The target was the N-terminal methionine N(alpha)-acetyltransferase NatC.

Target sequence: MPILYTDPHSGIYVRPYRDEADLQQIVPLIATDLSEPYSIYTYRYFIYNWPKLCLLAFSDEECVGTIVCKLEPYSQDTIRGYIAMLAVKEGYRRQGIGSRLVQLAVRLMLDDKCDEVTLETEITNKSALALYERLGFCRDKRLLRYYLNGVDAFRLKLWLTPKKWVAS

Starting binder sequence: NSPNDKAYMAEIEELEEELEEEGLSVRVSRVIDDGKTKYEVDFSQKGEPVPLSSKLVDNLEEAVELLEKTLKELQ

In silico complex, binder last:
Amino acid sequence: MPILYTDPHSGIYVRPYRDEADLQQIVPLIATDLSEPYSIYTYRYFIYNWPKLCLLAFSDEECVGTIVCKLEPYSQDTIRGYIAMLAVKEGYRRQGIGSRLVQLAVRLMLDDKCDEVTLETEITNKSALALYERLGFCRDKRLLRYYLNGVDAFRLKLWLTPKKWVAS
Amino acid sequence: NSPNDKAYMAEIEELEEELEEEGLSVRVSRVIDDGKTKYEVDFSQKGEPVPLSSKLVDNLEEAVELLEKTLKELQ
Repeated sequence: MPILYTDPHSGIYVRPYRDEADLQQIVPLIATDLSEPYSIYTYRYFIYNWPKLCLLAFSDEECVGTIVCKLEPYSQDTIRGYIAMLAVKEGYRRQGIGSRLVQLAVRLMLDDKCDEVTLETEITNKSALALYERLGFCRDKRLLRYYLNGVDAFRLKLWLTPKKWVAS
Repeated sequence: NSPNDKAYMAEIEELEEELEEEGLSVRVSRVIDDGKTKYEVDFSQKGEPVPLSSKLVDNLEEAVELLEKTLKELQ
């Protein structure tokens, strides 16, 4: 699979998922940020169905960031991209890696006729909110007690379809 | 609420229990889309918040049909 991006200063590069060796780097990277781990079924569900929307950022041979997405019909009129997981290794944060992963994934979704992209994040996760809002995502709705620990979520949404598609 | 909503809600509750036995949590939510009441159906792995699938349907009957289809595919 071709490299999608290389940072000219750091040499950090991004490519799509290739095989199970990549999964072995993705799982621990994401699990570090979760209070409860996802099952291997959940990882494989997204990655086997949308491997080109699973991107890995590398520093040399080490995976230092990843994004896991899907793209599917939401309704008769809407194809929705969904960001299921985004993680950047501690020590590599605040270098634009997370923003780059999102931008590349959204570009791939747009090239595949995506109308909108959504995700959920804890209402208290200010760094995630800042990252996505800086990229043009808006707070679409608040989902009460969305997480098992009782924390609400914001659903964030990025519209990609021209305004004539959206009645408001 | 339509006259049939109670029957469809009971059927949804039964399907949700069956899907839970297969390891799949379901959330059915009312949404307003273009001024109309519709229903979003979210499927997730039991105990996990990330939805595996989200679909928008026009009414509760279509939600029932979607849950029935999903359950059949798991069995």

Every structure and binding outcome described here was computed, not measured.

The first variant combined E40->I, in the binder's second strand, with V50->I, in the loop that follows, and gave a predicted loss. E40 had formed salt bridges with target R80 and R155 and both hydrogen-bonded to and packed against target Y74. V50 had rested against target Y38, F46, Y82 and A84. The variant could not be placed reliably, so either the missing charge or the extra bulk might have been responsible.

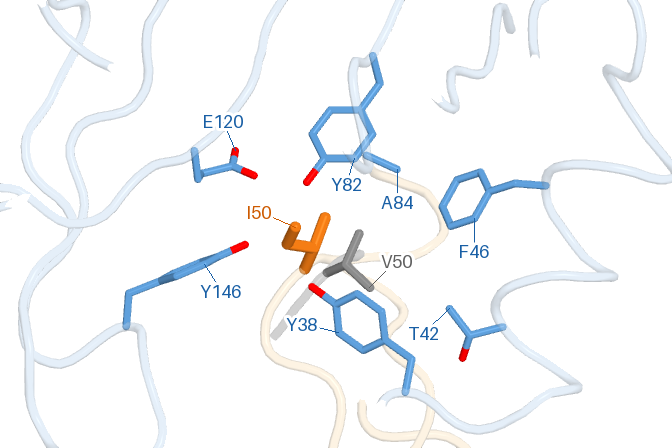
V50->I overlaid on the parent's pose near target Y38, F46, Y82 and A84, with the old side chain gray, the new one orange and target residues blue. These views use one predicted model apiece and draw its polar contacts as dashes; the text counts only contacts that most of the models share.

E40->R alone was predicted to be deleterious. It put a positive charge where the glutamate had paired with target R80 and R155. No dependable pose emerged, but repulsion between arginines was a plausible cause.

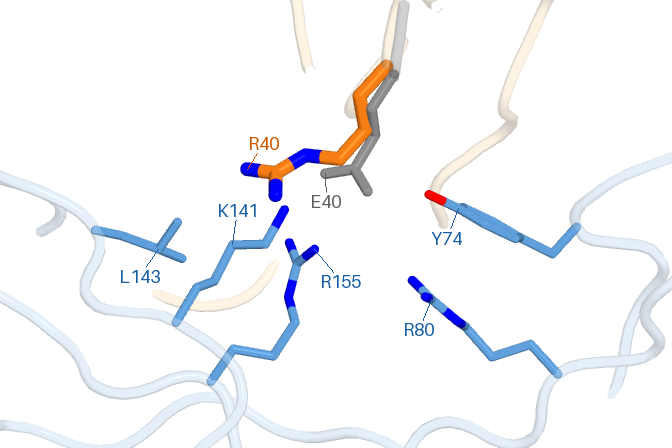
E40->R overlaid on the parent's pose, with target Y74, R80, K141 and R155.

L24->Y in the first strand and P49->A in the loop together produced a predicted gain, and this variant became the parent. Neither residue at position 24 touched the target consistently. A49 kept the proline's backbone hydrogen bond to target Y146 and its packing on Y147, but no longer packed on Y146. Binder R27 and S54 also lost their packing on target Y146 and Y74, respectively. These contacts did not explain the gain, and neither edit could be credited alone.

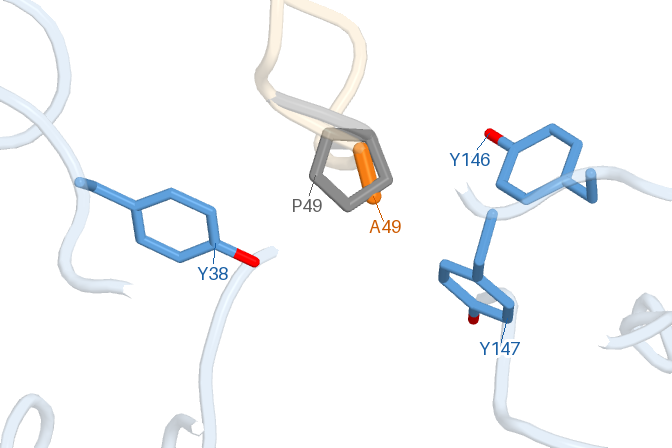
P49->A beside target Y38, Y146 and Y147.

With E40->T and Q45->P in the second strand and K55->F and L56->Y in the third, predicted affinity was much lower. Besides the salt bridges of E40, the edits put at risk hydrogen bonds from Q45 to target S39 and T42 and from K55 to the backbone of target P73. L56 had paired backbone to backbone with target Y74 and packed on Y74 and S75. Without a credible pose, the loss could not be divided among the edits.

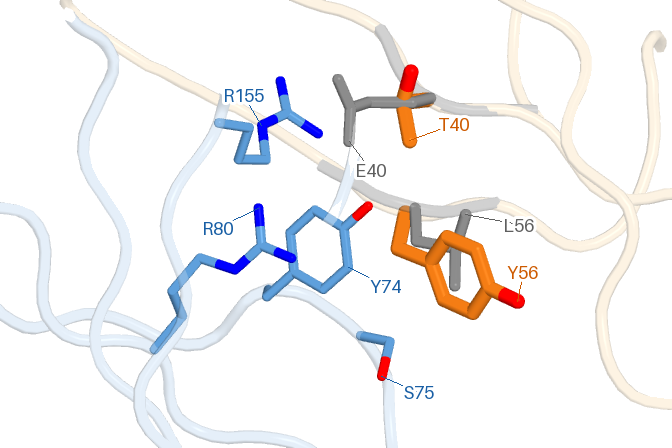
E40->T and L56->Y overlaid on the parent's pose, with target Y74, S75, R80 and R155.

The single edit E40->L brought a large predicted loss. Leucine could in principle pack on target Y74, but its side chain could neither accept a hydrogen bond nor pair with target R80 and R155. The binding pose was uncertain. Taken with the arginine result, this suggested that the site needed an acidic group.

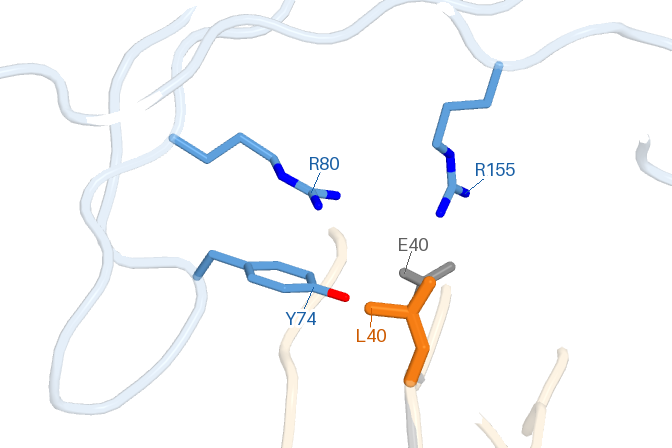
E40->L overlaid on the parent's pose, with target Y74, R80 and R155.

P51->I, in the loop, was predicted to be strongly beneficial and was carried forward. Proline had only packed on target Y82. Isoleucine kept that contact, reached target E120 and made a backbone hydrogen bond to Y82, probably helped by the amide hydrogen that proline lacks. Binder E40 and D42 gained salt bridges with target K141 and R155, respectively, and binder E48 packed on target T42, although binder A49 lost its hydrogen bond to target Y146. The edit appeared to have improved the fit well beyond its own position.

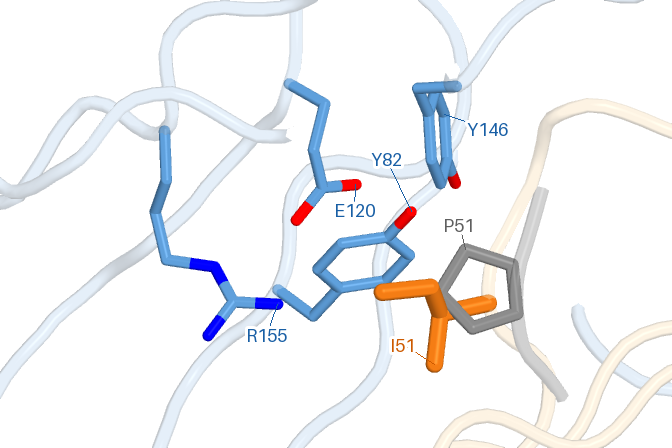
P51->I with target Y82, E120, Y146 and R155.

Predicted affinity was lower for a variant joining R27->H in the first strand to L52->F, S54->W and K55->A in the third. H27 packed on target L143 and Y146, where arginine had made only glancing contact, and W54 spread from target Y74 to K70, R80 and Y82. However, F52 lost the leucine's contact with target F46, and A55 lost the hydrogen bond to target P73. Binder L56 no longer paired with the backbone of target Y74, and the salt bridge from binder E40 to target K141 disappeared. The added aromatic packing apparently did not make up for these losses.

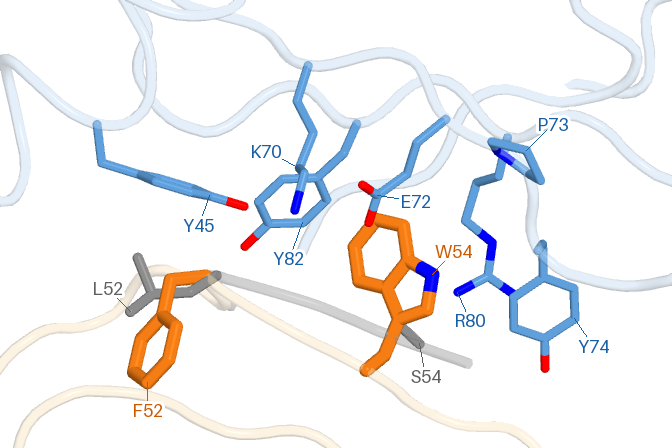
L52->F and S54->W with target Y45, K70, Y74, R80 and Y82.

L52->E, at the start of the third strand, caused a large predicted loss on its own. Glutamate preserved the backbone hydrogen bonds to target Y45 and K70 and the packing on Y45, but lost contact with F46. Binder E48 also stopped packing on target T42. A charged group was probably a poor substitute for leucine against these aromatic rings.

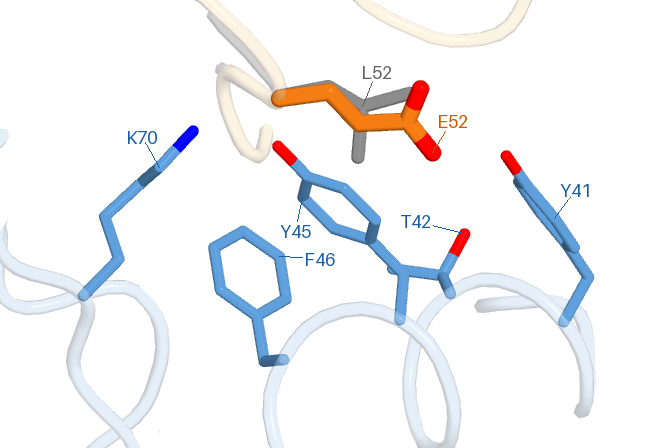
L52->E with target T42, Y45, F46 and K70.

The loop edits G47->L and I51->F, combined with L52->F and L56->P in the third strand, were predicted to be highly deleterious. G47 had only grazed target E36 and L148, whereas I51 had engaged target Y82 and E120, and L52 target Y45, F46 and K70. No reliable pose was obtained. Crowding was one possible cause, and another was that P56 lacked an amide hydrogen for backbone pairing with target Y74.

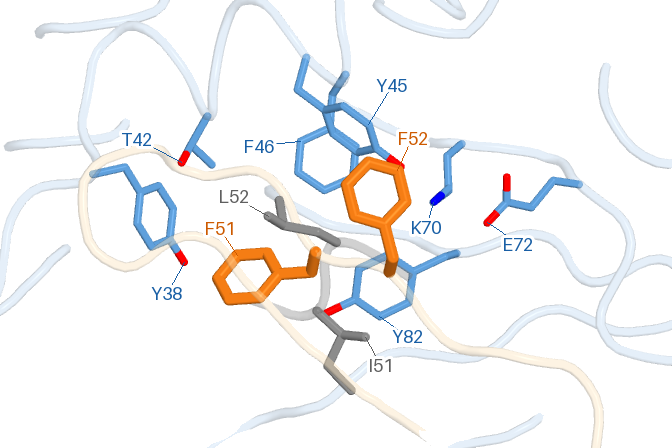
I51->F and L52->F overlaid on the parent's pose, with target Y45, F46, K70 and Y82.

For V50->M in the loop, predicted affinity was far lower. Methionine kept the valine's contacts with target Y38, F46 and A84 and reached T42 and M85, but left Y82. Binder R27 and A49 regained contact with target Y146, while binder E40 lost its salt bridge to target K141 and binder E48 its packing on target T42. The longer chain may have displaced the loop from a pocket better suited to compact valine.

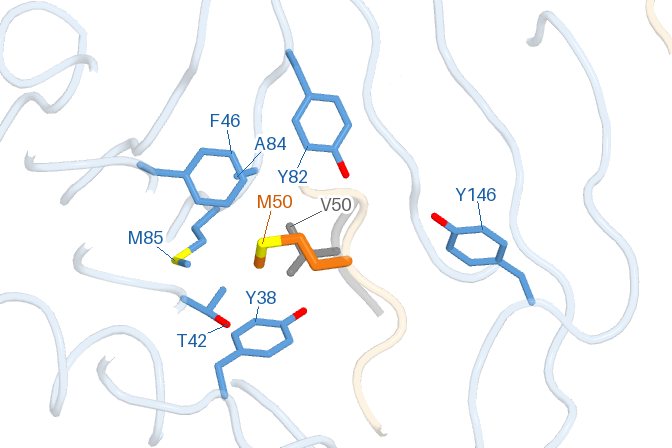
V50->M among target Y38, T42, F46, Y82, A84 and M85.

Another loop edit, E48->L, resulted in a large predicted loss. Glutamate had hydrogen-bonded to target T42 and the backbone of S39 while packing on Y38 and T42. Leucine retained only the packing on Y38. With no other edit present, the result pointed to the polar end of the glutamate as an important anchor.

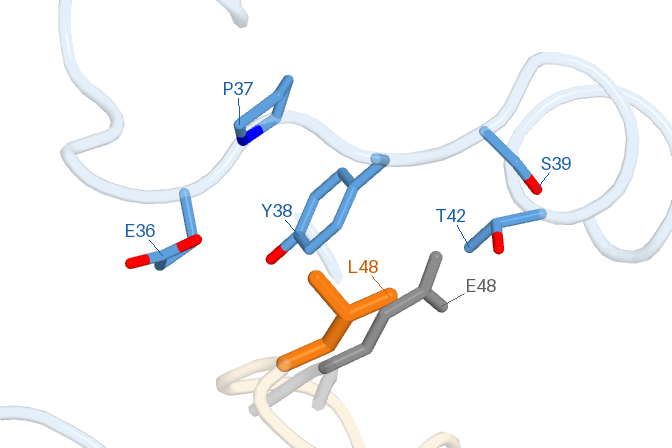
E48->L with target Y38, S39 and T42.

Pairing A49->L in the loop with L52->F in the third strand left predicted affinity much lower. A49 had lain against target Y146 and Y147, and L52 against target Y45 and F46. Both replacements were bulkier, but no trustworthy pose showed whether either clashed. Every variant containing F52 had fared worse in the predictions, though always with other edits present.

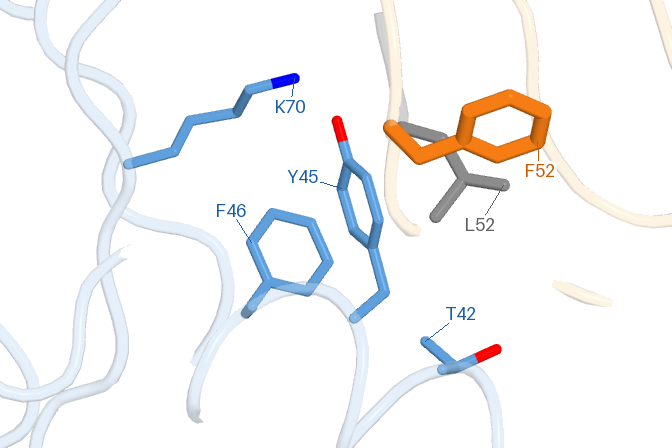
L52->F with target T42, Y45, F46 and K70.

E48->Q in the loop and L52->R in the third strand were together predicted to be strongly deleterious. Q48 kept the hydrogen bonds to target S39 and T42 but stopped packing on T42. R52 held its backbone hydrogen bonds and, like glutamate before it, lost target F46. Binder V50 and I51 made new contacts with target Y146. A charge at position 52 was again a likely liability, although the loss of charge at 48 could have contributed.

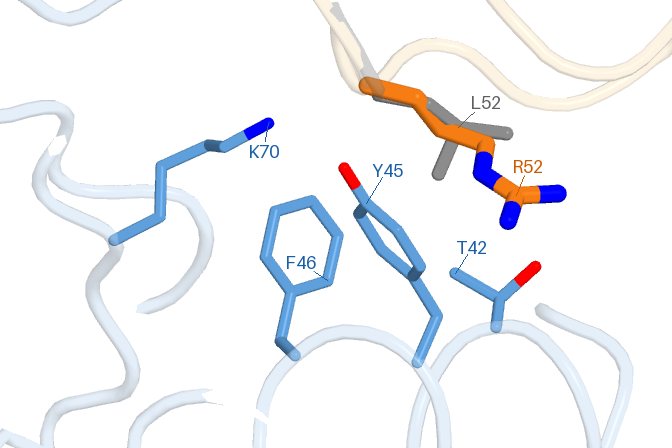
L52->R with target T42, Y45, F46 and K70.

A large predicted loss came from Q45->S in the second strand with L52->M, S54->Y and L56->R in the third. S45, like the glutamine in this parent, hardly met target T42. M52 kept the leucine's contacts and added target Y41 and T42, while Y54 extended from target Y74 to K70, E72, R80 and Y82. R56 still packed on target Y74 and S75, but its backbone pairing with Y74 was gone, as were the bonds from binder K55 to target P73 and binder E40 to target K141. As with W54, a large ring at 54 coincided with lost hydrogen bonds along the strand, perhaps because it pushed the chains apart.

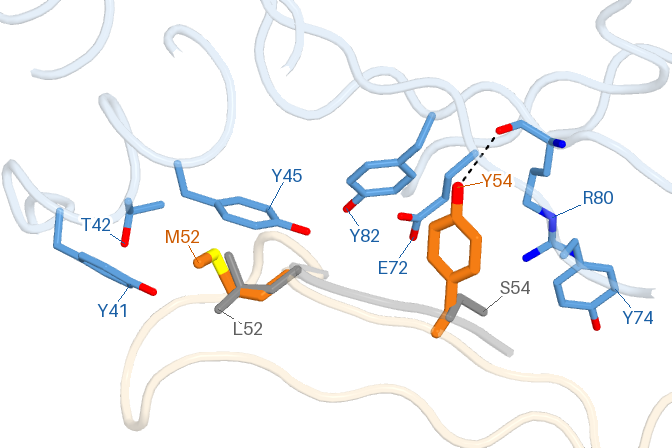
L52->M and S54->Y with target Y41, Y45, E72, Y74, R80 and Y82.

G47->E together with I51->P, both in the loop, made predicted affinity far lower. E47 stayed at the margin, just brushing target L148. The restored proline packed on target Y82 but gave up the backbone hydrogen bond to it and the contact with E120. The salt bridge from binder E40 to target K141 also vanished. Because this undid much of what P51->I had added, the reversion was the likelier cause.

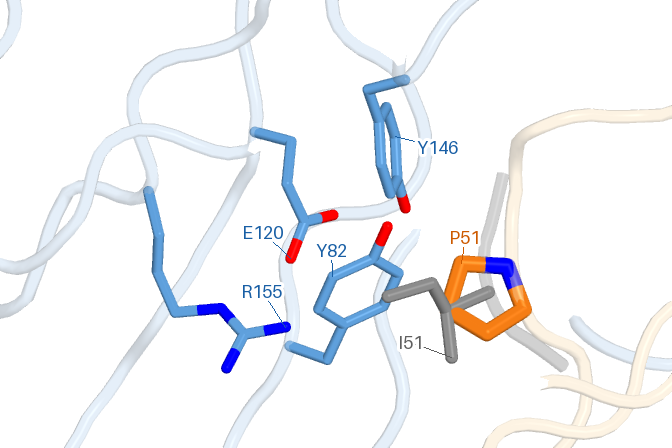
I51->P with target Y82, E120, Y146 and R155.

S29->T, R30->E and D33->E in the first strand, with A49->P in the loop, were predicted to be neutral, and the parent was kept. T29 hydrogen-bonded to target K141, which serine had scarcely reached. E30 only skimmed that lysine, and position 33 remained out of steady contact. P49 packed on target Y146 and Y147 as alanine had. Proline thus seemed tolerable here, unless the other edits masked a cost.

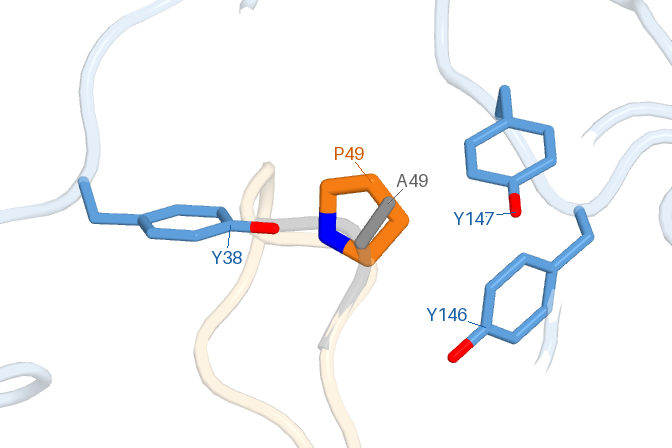
A49->P beside target Y38, Y146 and Y147.

The combination of S2->N near the N-terminus, S29->H in the first strand, and E40->D and Q45->P in the second was predicted to be beneficial and became the parent. H29 packed on target K141. The shorter D40 kept its hydrogen bond and packing with target Y74 and its salt bridge to R155, but gave up those to R80 and K141. N2 made no lasting contact, and P45 remained peripheral. Binder R27 now hydrogen-bonded to the backbone of target R145 and packed on Y146, and binder V50 made a backbone hydrogen bond to Y146, while binder I51 left target E120. Closer engagement around Y146 may have outweighed the losses, but no edit was isolated.

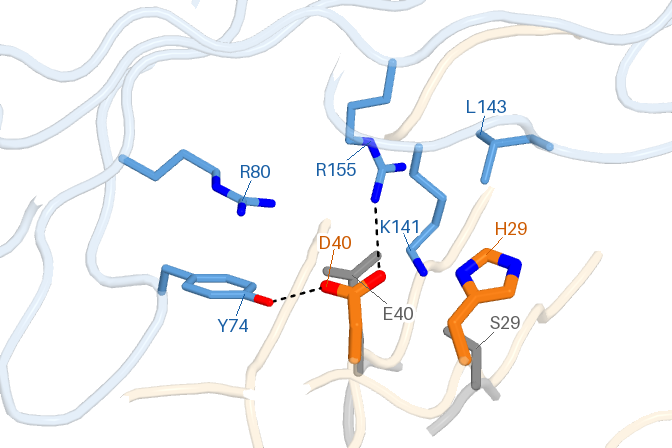
E40->D and S29->H with target Y74, R80, K141 and R155.

E11->Q, in the binder's first helix, left predicted affinity essentially unchanged and was not retained. Neither side chain contacted the target consistently, so removing this charge probably mattered little.

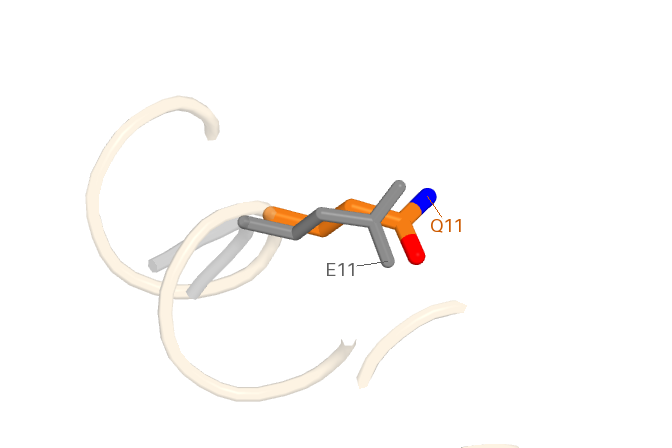
E11->Q, with no target residue near enough to be drawn.

The best design carried S2->N, L24->Y, S29->H, E40->D, Q45->P, P49->A and P51->I. Its interface was modelled with confidence, and its predicted affinity was far higher than that of the starting binder.

Final binder sequence: NNPNDKAYMAEIEELEEELEEEGYSVRVHRVIDDGKTKYDVDFSPKGEAVILSSKLVDNLEEAVELLEKTLKELQ

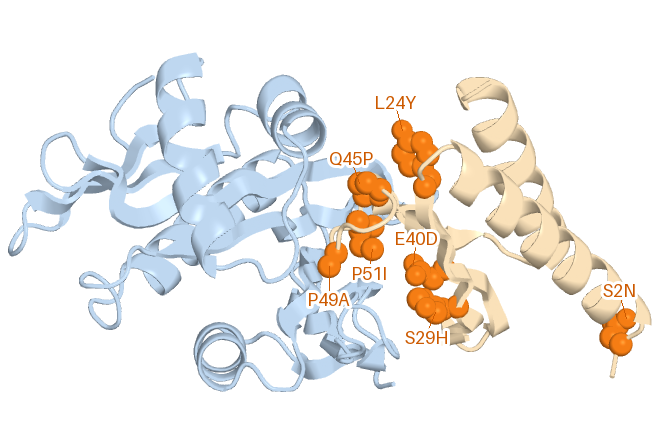
The final complex, with the target pale blue, the binder pale orange and the side chains that differ from the start as orange spheres.

The predictions favored an interface built on binder positions 48 to 56 and supported by an acid at 40. Position 48 did best as glutamate, hydrogen-bonded to target S39 and T42, and position 49 as alanine or proline against target Y146 and Y147. Compact valine suited position 50, among target Y38, F46, Y82 and A84. Isoleucine at 51, with packing and a backbone hydrogen bond to target Y82, was the one edit that gave a predicted gain by itself. Leucine was preferred at 52, against target Y45 and F46. Serine at 54, lysine at 55 and leucine at 56 accompanied intact hydrogen bonding to the backbone of target P73 and Y74. Glutamate or aspartate at 40 and the aspartate at 42 complemented target R155, while binder R27 and H29 added contacts near target Y146 and K141.

The predictions disfavored a hydrophobic or basic residue at 40, leucine at 48, methionine at 50, proline at 51 and a charge at 52. Aromatic residues at 52 or 54 and replacements at 55 or 56 also appeared only in losing variants, though never as single edits. Wider side-chain contact did not reliably raise predicted affinity, and the better designs kept the loop's snug fit and the third strand's backbone pairing with the target.